Reading an antibody interface on a helix-turn-helix protein

The surface covered by this antibody Fv runs from the end of a helix, through a short loop and along a strand, and takes in a neighboring helical patch. It belongs to a helix-turn-helix domain-containing protein from Eubacteriales. All structures and effects described here are predictions from a model, and none has been checked by experiment.

Target sequence: MQPYSDVLSVAEASRFTGYHHNTLTNWCHNGYIRYFEISGGYMIPKSCLLNFLLSPHILDNYRPSKKLVDLAKEFSRQGKSTKKPTAK

Starting design: VH: EVQLVESGAEVKKPGSSVKVSCMASGGTFSNFTFSWVRQAPGQGLEWMGGIIPKRGKINYAQKFQGRVTITADASTSTVYMELSSLRSEDTAVYYCARDPNENLFVNIALPMGVWGQGTTVTVSS VL: QSALTQPASLSGSPGQSITISCSGSSSDGFFGPYVSWYQQHPGKAPKLIIYDVSNRPSGVSDRLSGSKSGTTASLTISGLQAEDEADYYCSSVAKGNTLVFGGGTKLTVL

Binder residues carry the prefix VH or VL, and unprefixed residues belong to the target. Numbering is sequential along each chain. At the start, CDR-H3 lies along target residues I33 to F36, CDR-L1 covers Y32, F52 and H57, CDR-L2 meets R34, and CDR-L3 reaches N30 and G31. Each variant is made from the best design so far, the working design, and is compared with it.

The first variant combines VH N101E and VH L110M in CDR-H3, and predicted affinity rises. VH N101 only grazes target T86, and the glutamate has no lasting partner. VH M110 rests against R34 as the leucine does, while VH F105 gains a contact with P45. The flexible methionine may fit better along the arginine, but the effects of the two mutations cannot be separated. Both enter the working design.

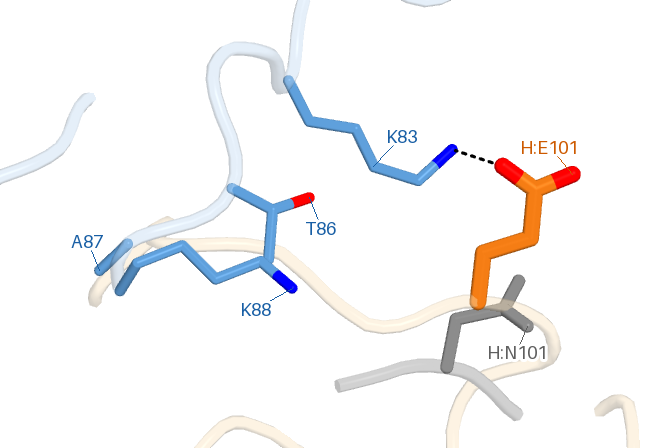
VH N101E near target T86 and A87, with the old side chain in gray, the new one in orange and target residues in blue. In every panel, a dashed line is a polar contact in that particular model; the text follows the consensus of the predictions, so the two can differ.

VL Y34K, in CDR-L1, is disfavored by the calculation. The tyrosine lies against target Y32 and R34 and forms a hydrogen bond with the R34 backbone. Lysine still touches R34, but it gives up that bond and the Y32 contact, and it brings a positive charge close to the arginine. Lost contacts and repulsion may both contribute. The tyrosine stays.

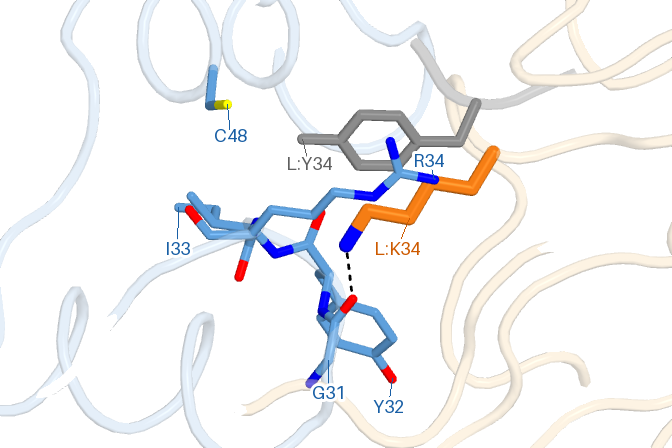
VL Y34K beside target Y32, I33 and R34.

With VL G29S and VL Y34F together in CDR-L1, the design is less likely to bind, by the model. Serine makes fuller contact with target H57 than glycine does. Phenylalanine keeps a ring against R34, but it has no hydroxyl to bond with the backbone, and the Y32 contact also disappears. The missing hydroxyl is a plausible cause, since lysine loses the same bond, although the serine could share the blame. Neither mutation is kept.

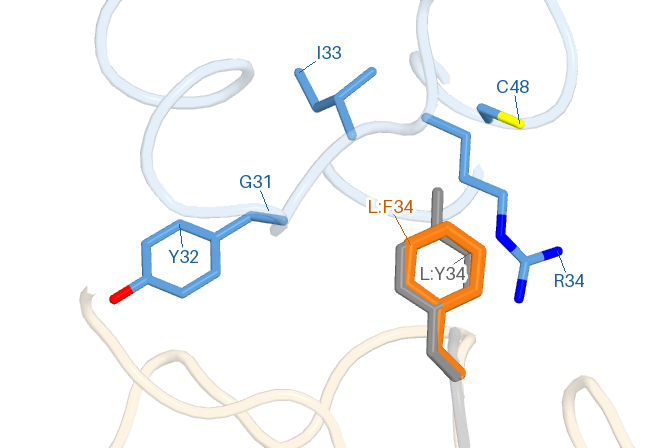
VL Y34F with target Y32, R34 and C48.

VL K95R, in CDR-L3, leaves predicted affinity about the same. Either positive side chain only brushes target N30 and Y32. Elsewhere, VH F105 trades F36 for C48 and K84, VH V106 picks up F36, and framework residue VL T71 leaves P56. These shifts bring no clear net benefit, and the working design retains lysine.

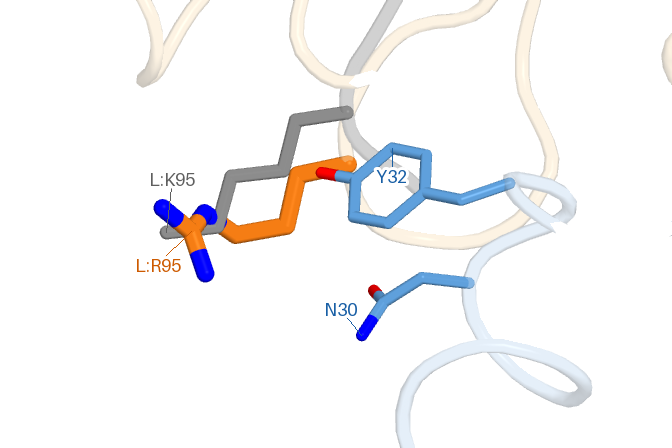
VL K95R near target N30 and Y32.

Pairing VH L104A in CDR-H3 with VL Y34E makes predicted affinity fall sharply. In the working design, the leucine sits against target F36 and A87, and the tyrosine engages Y32 and R34. The model cannot place this variant reliably, so its new contacts are unknown. Stripping away both large side chains may remove too much packing, and any attraction between glutamate and R34 is evidently not enough to rescue the pair. Both are discarded.

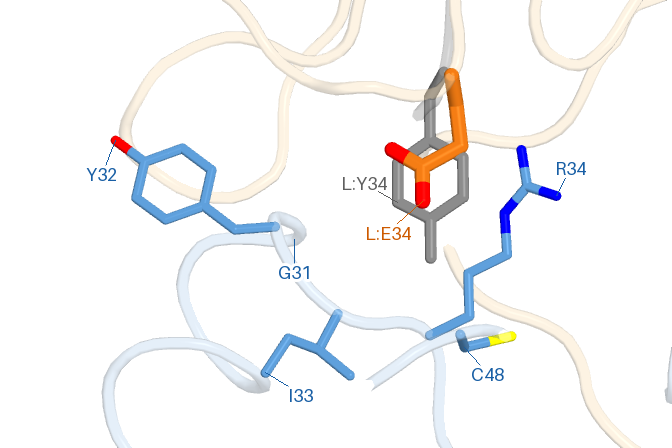
VL Y34E, laid onto the earlier design's pose, beside target Y32 and R34.

The calculation strongly disfavors VH P111Y, another CDR-H3 mutation. The proline makes only marginal contact with target R34, and the tyrosine variant has no dependable placement, so contacts do not explain the result. Proline restricts the backbone and may help hold the loop in shape, or there may be no room for a tyrosine ring. The proline remains.

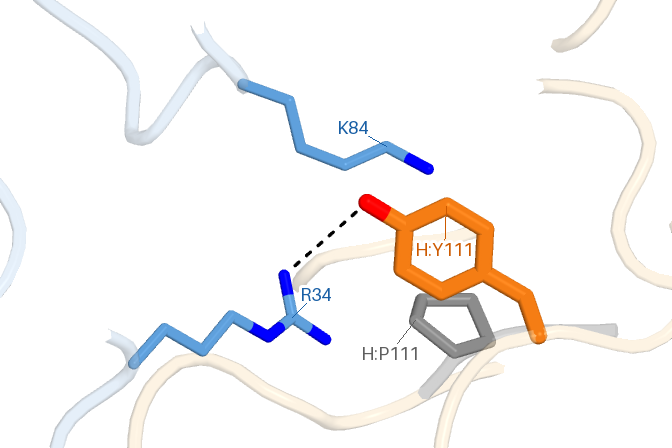
VH P111Y with target R34 and K84.

VL G29N, in CDR-L1, is neither favored nor disfavored. Asparagine settles against target H57, which the glycine scarcely reaches. Serine makes the same contact in the earlier pair, and neither variant improves the prediction, so simply filling this space seems to offer little. Glycine is retained.

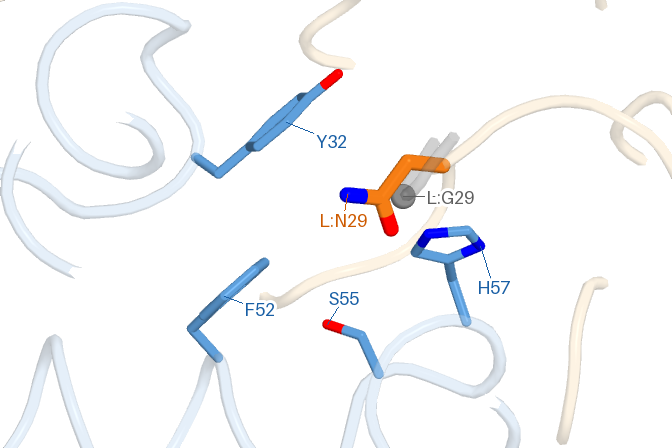
VL G29N near target F52, S55 and H57.

VH N107Y, in CDR-H3, makes the design much less likely to bind, by the model. The asparagine hydrogen-bonds to the backbone of target I33 and Y35 while nestling against R34 and Y35. Tyrosine bonds to the G31 backbone instead and touches G31 and R34, and VL N97 gains packing against N30. A short amide can both donate and accept hydrogen bonds, which probably suits this stretch of exposed backbone far better than a long aromatic side chain. The mutation is dropped.

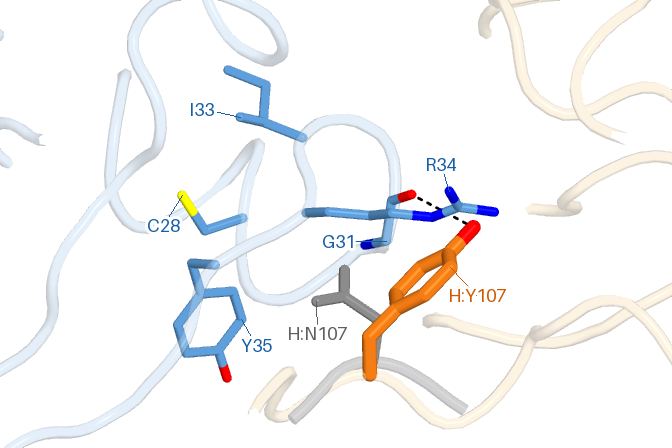
VH N107Y alongside target G31, I33, R34 and Y35.

Predicted affinity falls steeply with VH F105E, in the same loop. The phenylalanine is in contact with target R34, Y35, F36 and P45. Glutamate keeps R34 and F36 and reaches K84, but loses Y35 and P45, and VH N107 loses its bond to the I33 backbone. A new salt bridge from VH R55 to E37 does not compensate. Despite the positive charges nearby, this site appears to suit a nonpolar ring, and the phenylalanine is kept.

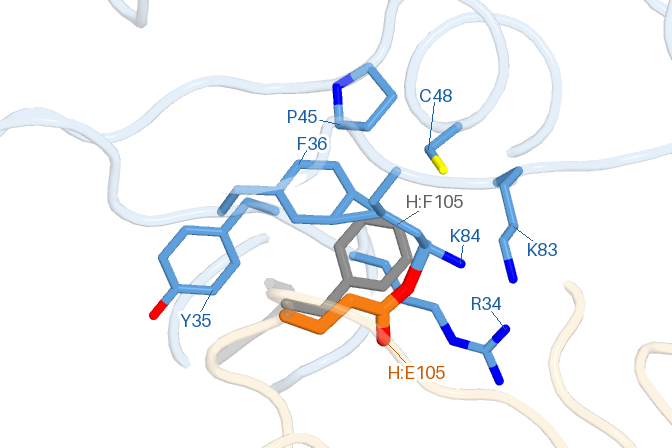
VH F105E among target R34, Y35, F36, P45 and K84.

The variant carrying VL D52T in CDR-L2 and VL G96N in CDR-L3 is disfavored by the calculation. Neutral threonine cannot preserve the aspartate's salt bridge with target R34 and hardly meets that residue. Replacing the glycine removes its backbone hydrogen bond to N30, and neighboring VL N97 comes away from G31, perhaps because the loop needs glycine's flexibility. Either mutation could account for the decline, and neither is carried forward.

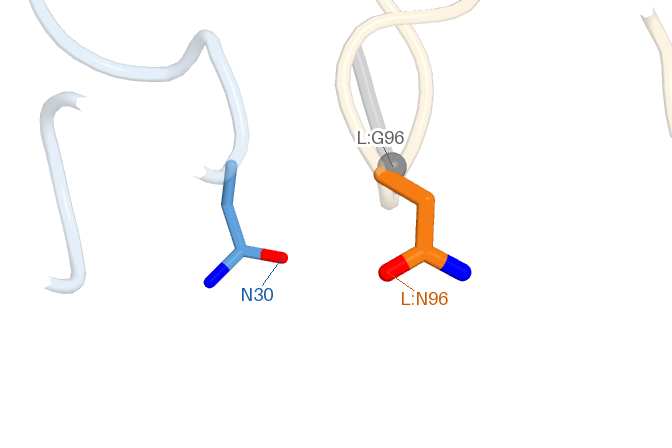
VL G96N next to target N30.

The combination of VH L104R in CDR-H3 and VL P33N in CDR-L1 is favored by the calculation. Arginine preserves the leucine's contacts with target F36 and A87, presumably through the nonpolar part of its long side chain. The asparagine exchanges proline's packing against N51 and F52 for a hydrogen bond to the Y32 backbone. Meanwhile VL T71 loses P56 and VL N97 loses G31. The new bond is a reasonable explanation, but no variant isolates it. Both mutations join the working design.

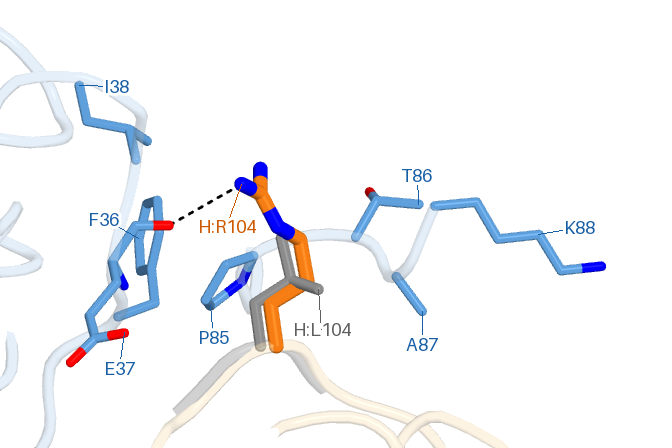
VH L104R near target F36, T86 and A87.

With VH I108F in CDR-H3, the design is more likely to bind, by the model. Neither isoleucine nor phenylalanine makes a persistent contact with the target. However, adjacent VH N107 gains a hydrogen bond to the G31 backbone, and VL N97 regains its contact with G31. The ring may act indirectly, by adjusting how the binding loops sit. It is carried forward.

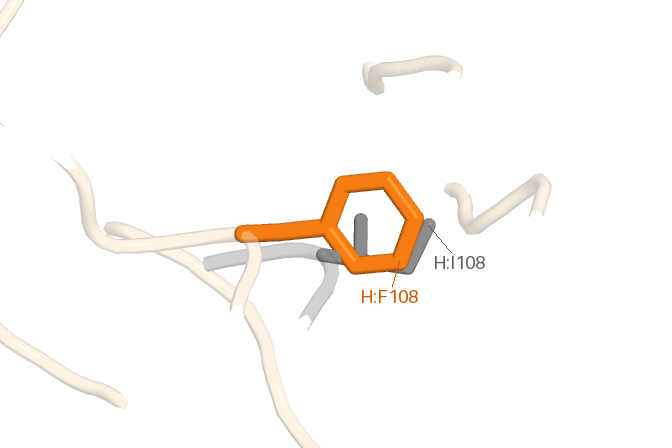
VH I108F, with no target residue close enough to be drawn.

VH N107E together with VL S26I, in CDR-L1, causes a large fall in predicted affinity. Glutamate forms a salt bridge with target R34, but forfeits the asparagine's bonds to the backbone of G31, I33 and Y35. Isoleucine loses the serine's hydrogen bond and packing with H57. VL F31 also leaves I58, while VH F105 gains F36. The cost cannot be divided between the mutations, but the new charge pair appears a poor exchange for the lost hydrogen bonds. Both are set aside.

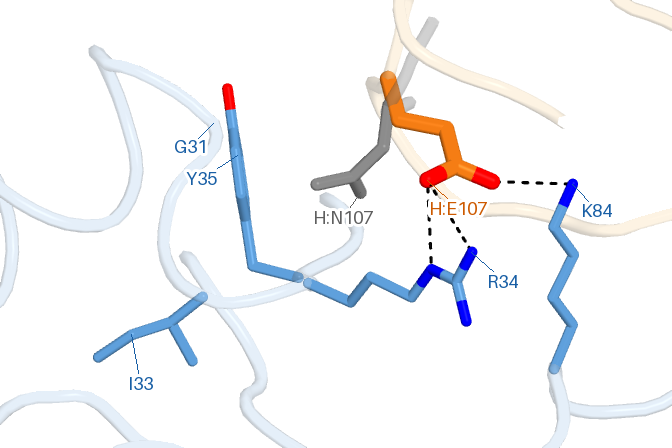
VH N107E beside target G31, I33, R34 and Y35.

The CDR-H3 pair VH N107W and VH M110Q is strongly disfavored by the calculation. Tryptophan leans on target G31 and R34 without any of the asparagine's backbone bonds. Glutamine abandons the methionine's contact with R34 and only skims K84. VL F31 loses S55 and I58 and VL V93 loses Y32, although VH F105 gains F36. The glutamine may contribute, but the result fits the pattern that every tested replacement of VH N107 loses the bonds to I33 and Y35. The working design is unchanged.

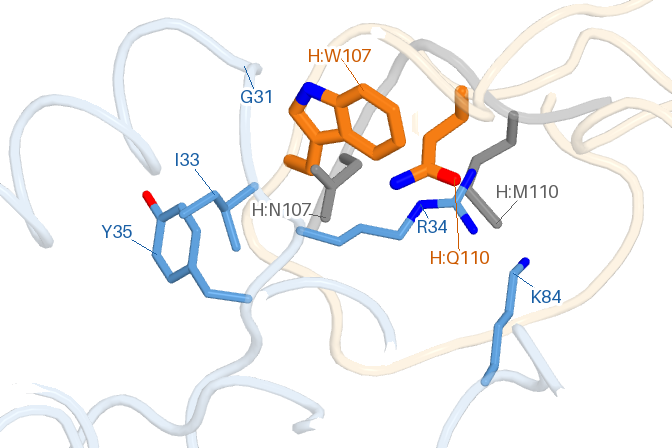
VH N107W and VH M110Q with target G31, R34, Y35 and K84.

VH P100F, near the start of CDR-H3, leaves the design about as likely to bind, by the model. Neither residue holds a contact with the target. This position seems to tolerate an aromatic ring, unlike VH P111, but there is no clear gain and the mutation is not adopted.

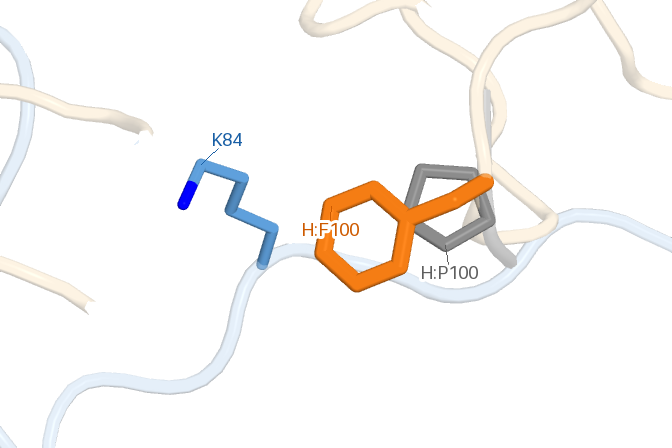
VH P100F with target K84.

The best design overall carries VH N101E, VH L104R, VH I108F, VH L110M and VL P33N. Its predicted affinity is far above that of the starting design, and its interface is modelled with confidence.

Final design: VH: EVQLVESGAEVKKPGSSVKVSCMASGGTFSNFTFSWVRQAPGQGLEWMGGIIPKRGKINYAQKFQGRVTITADASTSTVYMELSSLRSEDTAVYYCARDPEENRFVNFAMPMGVWGQGTTVTVSS VL: QSALTQPASLSGSPGQSITISCSGSSSDGFFGNYVSWYQQHPGKAPKLIIYDVSNRPSGVSDRLSGSKSGTTASLTISGLQAEDEADYYCSSVAKGNTLVFGGGTKLTVL

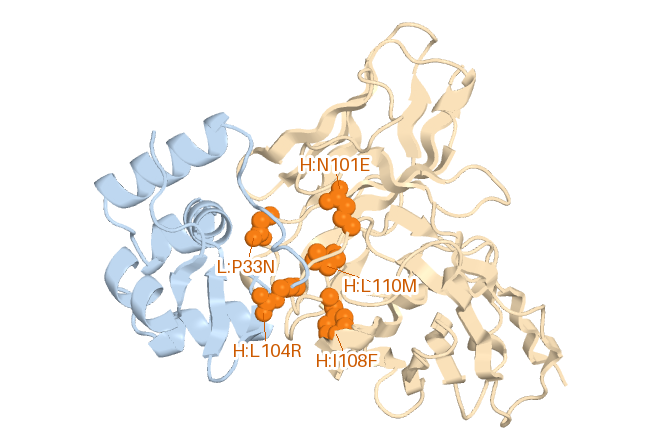
The whole final complex, with the target in pale blue, the binder in pale orange and side chains that differ from the start as orange spheres.

Against this target, the predictions favor a binder that hydrogen-bonds to the exposed backbone from N30 to Y35. A small amide at VH N107 and a hydroxyl-bearing ring at VL Y34 have the most direct support, with further bonds from VL N33 and the backbones of VH V106 and VL N97. Target R34 is met by a negative charge at VL D52 and by nonpolar packing from VH M110 and the aromatic VH F105. A long side chain at VH R104 covers F36, and VL G96 bonds to N30. On the helical patch, VL S26 bonds to H57 and VL F31 supplies the aromatic packing that VL F30 provides at the start. Several of these preferences rest only on paired mutations or modelled contacts.

The predictions also favor VH F108 and VH P111, which may shape CDR-H3 while making little or no contact themselves. They argue against a bulky replacement for VH N107, an acid in place of VH F105, a charge in place of VL Y34, and giving up hydrogen bonds to the target backbone for a salt bridge.